# Shaping a Minibinder Against a Nuclease

An isoleucine in a loop of our target, a nuclease, offers a branched, hydrophobic side chain for a partner to lean on. What should a 64-residue minibinder place against it and its neighbours? All structures and binding effects here are computed, and none has been measured in the laboratory.

Target sequence: MQSRFPRWALNRPAYVCGRAVRSTEGGREGPSMRESHIEKLFVKAVKQAGGIAPKFTSPGMAGMPDRLVILPGRPTAYVELKAPGEKPRPIQLRRHHQLRALGCHVHVIDHPTQIHEVIHAIRTA

Starting binder: QKRPFSPEEMAIVAQNYRIARMLIEQGSDDAEEALKLFKRMAEKTDNPFVREKVEILEKLFKSQ

This is the structural model for those sequences.
């Protein structure tokens, strides 16, 4: 059994940004600032930093973050991607707290300007 | 260039092995690159445990 990463393998608490809700349905925004757009930008930036950001799926563990980030020689981080104006769902927030209590790095990105900061934090951990 | 890994480094090896195995088993688009990253880390040590994990991942990847 394992759907977990031991604390010694995934350490250091990470910053969480719980932002106020902002509508991301297409009716009010001209540019597409959907989660998938931010996700594509993030995956590209991780590859440019020499890593990979695979999708993380765990059918037995609801609320797990959307992606892992693996940079060579660094502890793996969990990253949740959200469109601007969206916040993590309650089950996701509970899971993020559980992961952080185990020493895992968990980041939430809800705006493209956070991408570089998160990658830098993982690279320098 | 090869050296023994510290316990902290061996912990990262164990984590990376489990992630790479999971990605391969799930047929992830990132499975091949995860294997390559693991092998690059493994080249820095002669540790037999790490070598064994490389072999397991390679066989698993080929069987997918």
């Amino acid at each position: 059994m394992q759907s977990r990463f031991p604390r010694w393998a995934l350490n250091r608490p990470a910053y969480v940004c719980g932002r106020a809700v902002r509508s991301t349905e297409g009716g009010r925004e001209g540019p597409s600032m959907r989660e998938s757009h931010i996700e594509k930008l993030f995956v590209k930036a991780v590859k440019q930093a020499g890593g990979i950001a695979p999708k993380f799926t765990s059918p037995g563990m609801a609320g797990m973050p959307d992606r892992l980030v693996i940079l060579p020689g660094r502890p793996t981080a969990y990253v949740e991607l959200k469109a601007p104006g969206e916040k993590p769902r309650p089950i996701q927030l509970r899971r993020h707290h559980q992961l952080r209590a185990l020493g895992c790095h968990v980041h939430v990105i809800d705006h493209p300007t956070q991408i570089h900061e998160v990658i830098h934090a993982i690279r320098t951990a | 260039q090869k050296r023994p890994f510290s316990p902290e480094e061996m912990a990262i090896v164990a984590q990376n092995y489990r992630i790479a195995r999971m990605l391969i088993e799930q047929g992830s688009d990132d499975a091949e690159e995860a294997l390559k990253l693991f092998k690059r880390m493994a080249e820095k040590t002669d540790n037999p445990f790490v070598r064994e994990k490389v072999e397991i991942l390679e066989k698993l990847f080929k069987s997918q």

At the start, Gln15 on the binder's first helix rests on target Thr76 and hydrogen-bonds to its backbone. Further along that helix, Ile19 meets target Leu68, Ile70 and Thr76, and Leu23 meets target Pro54. On the second helix, Asp30 touches target Pro54, while Glu33 and Leu37 lie against target Ile52.

Each mutant carries one binder substitution and is compared with the working design, the best so far, beginning with the starting binder.

## Glutamate in place of Leu37

What does glutamate in place of Leu37 do on the second helix?

Result: It is predicted to diminish binding. Leucine lies against target Ile52, whereas the mutant has no reliably modelled pose. A charged carboxylate is probably a poor partner for that hydrocarbon side chain.

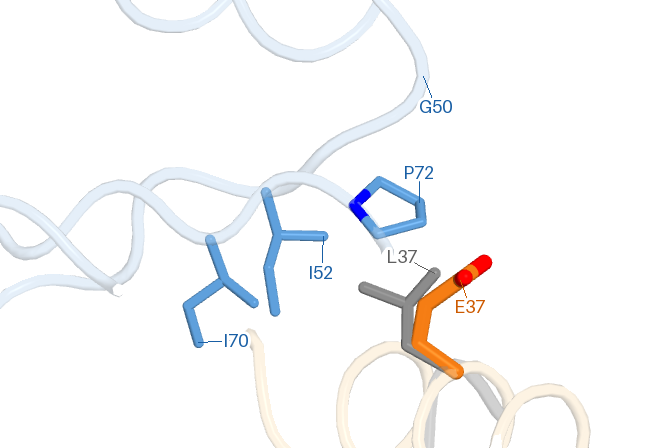
Glutamate (orange) in place of Leu37 (gray), overlaid on the earlier pose, with target Gly50, Ile52, Ile70 and Pro72 (blue). Each close-up shows one of several predicted models, with close polar atoms joined by dashes; the discussion ignores those that don't recur across predictions.

## Phenylalanine in place of Glu33

How does phenylalanine in place of Glu33 fare, one turn away?

Result: The substitution is predicted to be harmful. Glutamate touches target Ile52, but with phenylalanine the binder's placement becomes uncertain. The ring may be too bulky or rigid, even beside a hydrophobic partner.

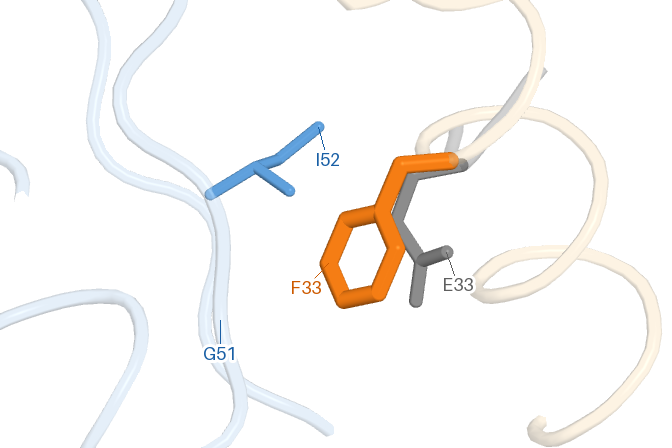
Phenylalanine in place of Glu33, with target Gly51 and Ile52.

## Methionine in place of Gln15

On the first helix, what follows from methionine in place of Gln15?

Result: Predicted binding diminishes. No dependable pose emerges, perhaps because methionine, though similar in length, lacks the amide that bonds to the backbone of target Thr76.

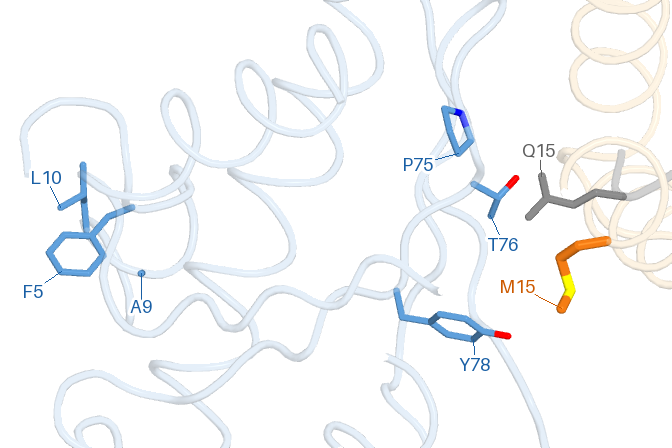
Methionine in place of Gln15, with target residues including Leu10, Pro75 and Thr76.

## Aspartate in place of Ser28

Does aspartate in place of Ser28 matter, in the loop between these helices?

Result: It is predicted to be harmful. Serine has no steady contact with the target, and the mutant cannot be placed with confidence, so contacts do not explain the loss.

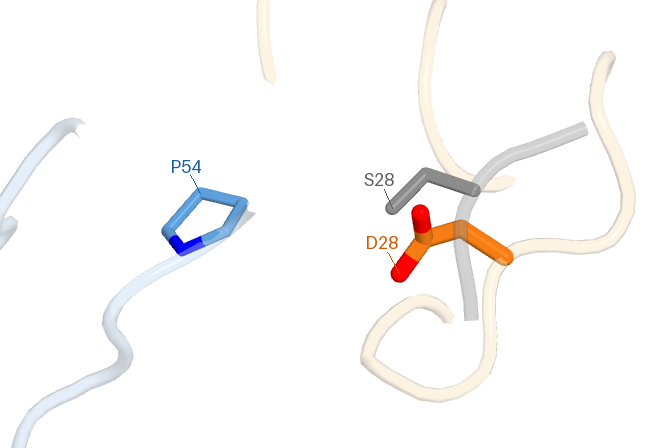
Aspartate in place of Ser28, with target Pro54.

## Glutamate in place of Ser28

What about a longer acid, glutamate in place of Ser28?

Result: This too is predicted to diminish binding. The pose is again uncertain, with no lasting serine contact to lose. The loop may disfavor negative charge here, or depend on serine for its shape.

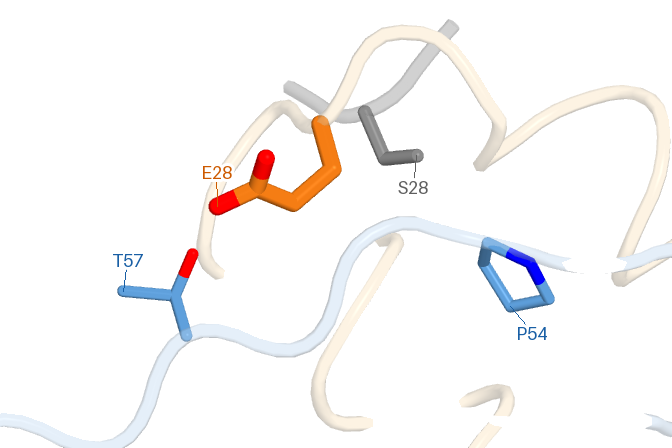
Glutamate in place of Ser28, with target Pro54 and Thr57.

## Glutamate in place of Gln15

What happens when glutamate in place of Gln15 keeps the shape but adds a charge?

Result: The change is predicted to be harmless, without a gain, and is not kept. The pose shifts, and glutamate hydrogen-bonds to target Thr76, although glutamine's packing and backbone bond are gone. Keeping a polar link may be what separates it from methionine.

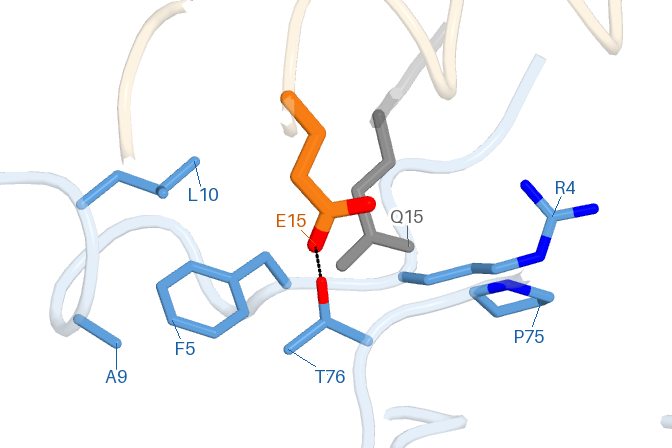
Glutamate in place of Gln15, with target residues including Arg4, Pro75 and Thr76.

## Leucine in place of Gln15

How does a branched hydrocarbon, leucine in place of Gln15, compare?

Result: Leucine is predicted to be harmful. The model finds no convincing arrangement, plausibly because this side chain cannot replace glutamine's hydrogen bond to target Thr76.

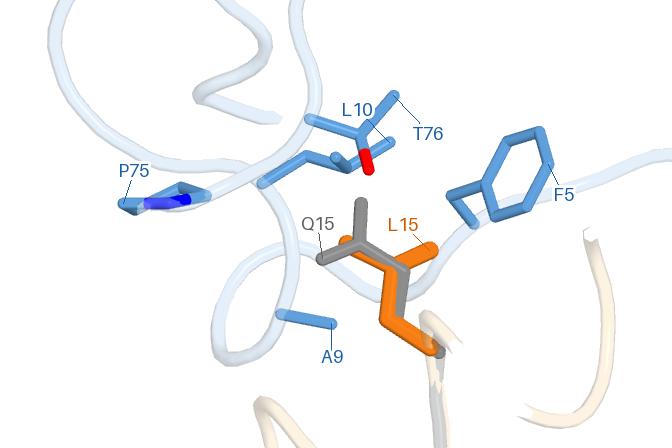
Leucine in place of Gln15, overlaid on the earlier pose, with target residues including Pro75 and Thr76.

## Glutamate in place of Asp30

What does one extra methylene do, with glutamate in place of Asp30 on the second helix?

Result: It is predicted to diminish binding. Aspartate sits against target Pro54, while the mutant's position is unresolved. Since charge is conserved, length or local helix geometry is the likelier cause.

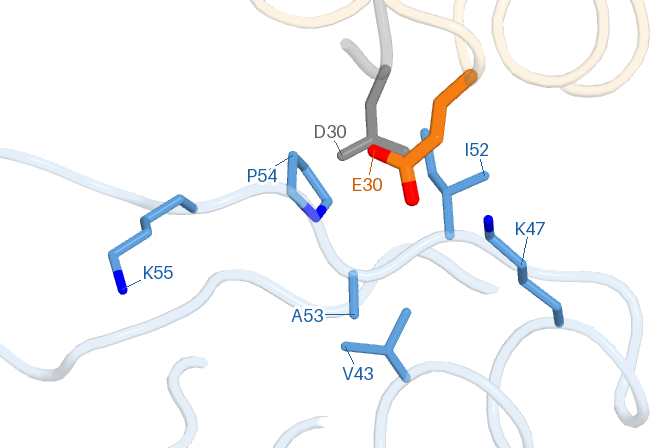
Glutamate in place of Asp30, with target residues including Ile52, Pro54 and Lys55.

## Leucine in place of Ala14

What comes of enlarging a first-helix side chain, with leucine in place of Ala14?

Result: Predicted binding is essentially unchanged, and alanine stays. The pose moves, but neither residue steadily touches the target, so the added bulk apparently goes unused.

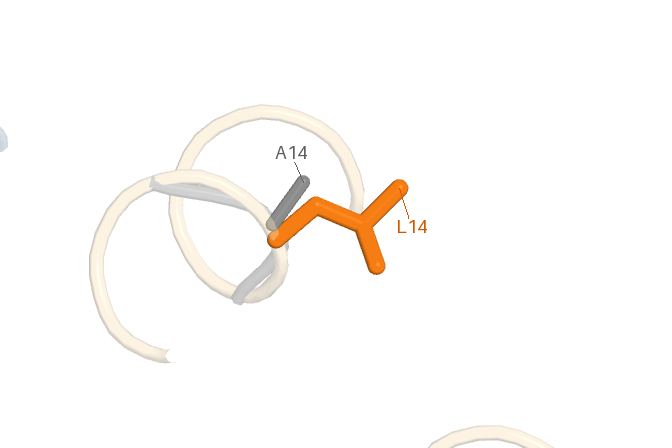
Leucine in place of Ala14, with the old binder overlaid on the new pose and no target residue close enough to draw.

## Histidine in place of Gln26

Near the end of the first helix, how does histidine in place of Gln26 fare?

Result: The prediction is that it is harmful. Glutamine has no persistent target contact in the working design, and histidine leaves the pose in doubt. The contacts offer no explanation.

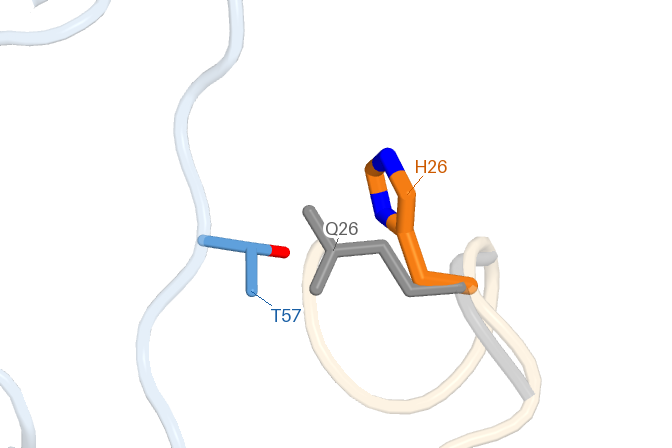
Histidine in place of Gln26, overlaid on the earlier pose, with target Thr57.

## Arginine in place of Ala11

What does a positive charge do early in that helix, with arginine in place of Ala11?

Result: It is predicted to be harmless but no improvement, so it is set aside. The binder shifts, yet arginine, like alanine, finds no steady partner on the target.

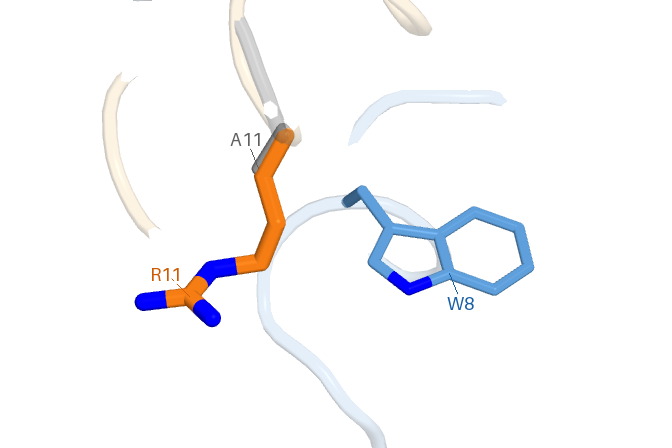
Arginine in place of Ala11, with the old binder overlaid on the new pose, beside target Trp8.

## Tyrosine in place of Gln15

What about a ring with a polar tip, tyrosine in place of Gln15?

Result: Tyrosine is predicted to diminish binding. Glutamine's hold on target Thr76 gives way to an uncertain pose. Alongside methionine, leucine and glutamate, this suggests that the position needs a polar group at about glutamine's reach.

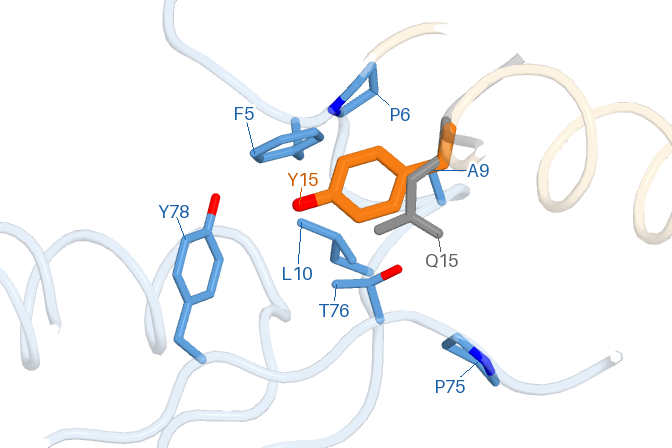
Tyrosine in place of Gln15, overlaid on the earlier pose, with target residues including Phe5, Thr76 and Tyr78.

## Alanine in place of Ile19

What happens when alanine in place of Ile19 trims the middle of the first helix?

Result: It is predicted to boost binding, and this mutant becomes the working design. Isoleucine touches target Leu68, Ile70 and Thr76, while alanine keeps only Ile70. The binder resettles, however: its Gln15 now meets target Pro75, and its Asn16 hydrogen-bonds to the backbones of target Gly73 and Arg74. The smaller side chain probably lets the helix fit this loop better, repaying the lost packing.

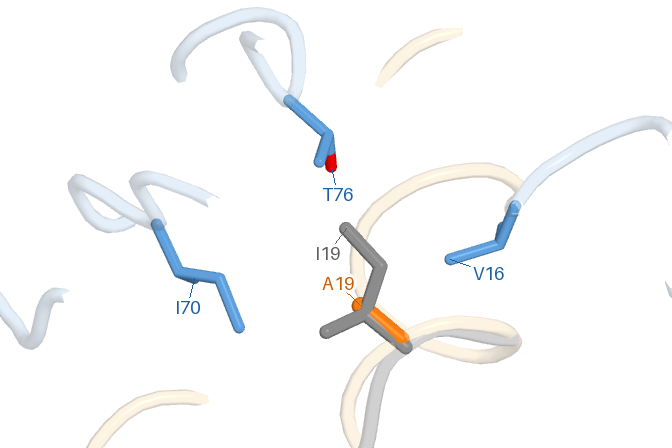
Alanine in place of Ile19, with the old binder overlaid on the new pose, beside target Val16, Ile70 and Thr76.

## Tyrosine in place of Glu33

With Ala19 carried forward, how does tyrosine in place of Glu33 fare?

Result: It is predicted to be harmful. Glutamate lies against target Ile52, whereas tyrosine yields no trustworthy pose. This echoes phenylalanine and suggests that aromatic bulk fits poorly at this spot on the second helix.

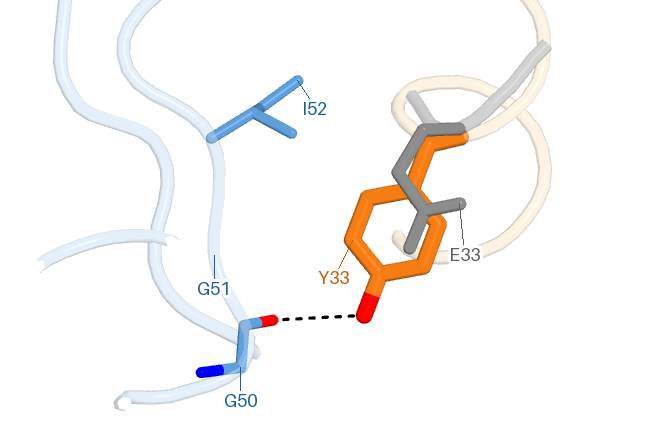
Tyrosine in place of Glu33, with target Gly50, Gly51 and Ile52.

## Glutamate in place of Asp29

In the binder's loop, what does glutamate in place of Asp29 change?

Result: Its predicted effect is neutral, and aspartate remains. Neither acid holds a steady target contact, which may be why the extra length matters so little.

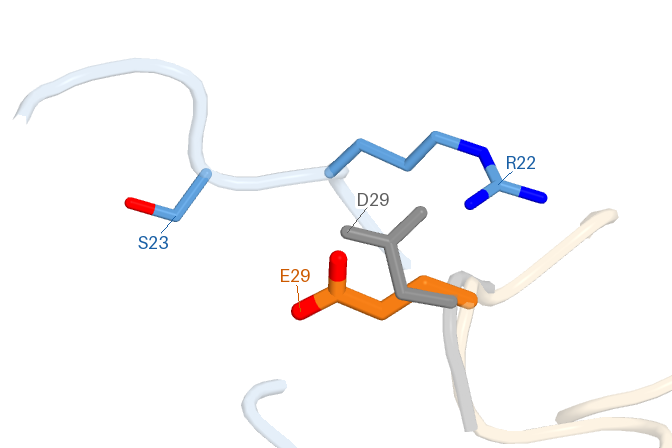
Glutamate in place of Asp29, with target Arg22 and Ser23.

## Threonine in place of Ala20

What do a methyl and a hydroxyl do on the first helix, with threonine in place of Ala20?

Result: The substitution is predicted to boost binding greatly, and it joins the working design. Alanine has no steady target contact, and threonine only grazes target Ile70. The pose shifts, bringing binder Gln26 against target Thr57. Repositioning may contribute, but these modest contacts do not account for so large a gain.

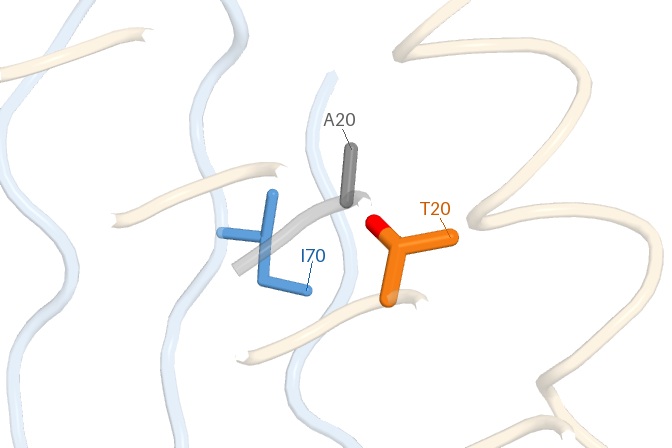
Threonine in place of Ala20, with target Ile70.

## Asparagine in place of Ile12

How does a polar amide fare on the same helix, with asparagine in place of Ile12?

Result: It is predicted to be helpful and is kept. In the working design, isoleucine lies along target Gly73, Arg74 and Pro75. Asparagine preserves those contacts and adds a hydrogen bond to the backbone of Gly73. The pose shifts and binder Gln26 leaves target Thr57, so the new bond plausibly outweighs that contact.

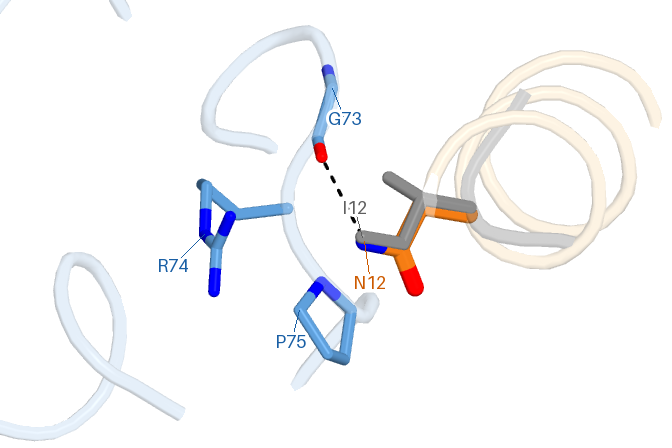
Asparagine in place of Ile12, with the old binder overlaid on the new pose, beside target Gly73, Arg74 and Pro75.

## Asn12, Ala19 and Thr20 together

The best design of the series carries these three substitutions. It has a confidently modelled interface and is predicted to bind far better than the start.

Final binder: QKRPFSPEEMANVAQNYRATRMLIEQGSDDAEEALKLFKRMAEKTDNPFVREKVEILEKLFKSQ

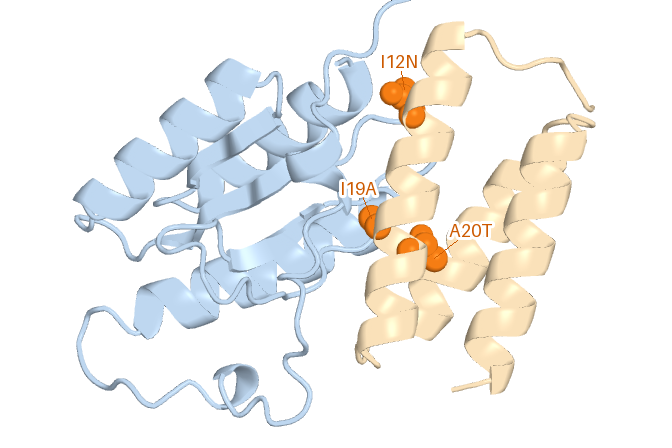
The whole final complex, with the target pale blue, the binder pale orange and the side chains that differ from the start as orange spheres.

So what does this target want? Along its loop from Gly73 to Thr76, the predictions favor amides that hydrogen-bond to backbone: binder Asn12 to Gly73, Gln15 to Thr76, and Asn16 to Gly73 and Arg74. Beside target Ile70, they favor a small alanine at binder position 19 and threonine at 20.

Packing completes the modelled interface. Binder Leu37 covers target Gly50, Gly51, Ile52 and Pro72, with binder Glu33 also against Ile52 and binder Met41 against Pro72. Binder Leu23 and Asp30 meet target Pro54, and binder Arg18 meets target Leu10. Binder positions 16, 18, 23 and 41 are never varied, so their preferences remain untested.

Within the binder, the predictions favor keeping a hydrophobic leucine at 37 and the shorter acid at 30. They argue against nonpolar or aromatic side chains at 15, histidine at 26, acids at 28, aromatic rings at 33 and glutamate at 37.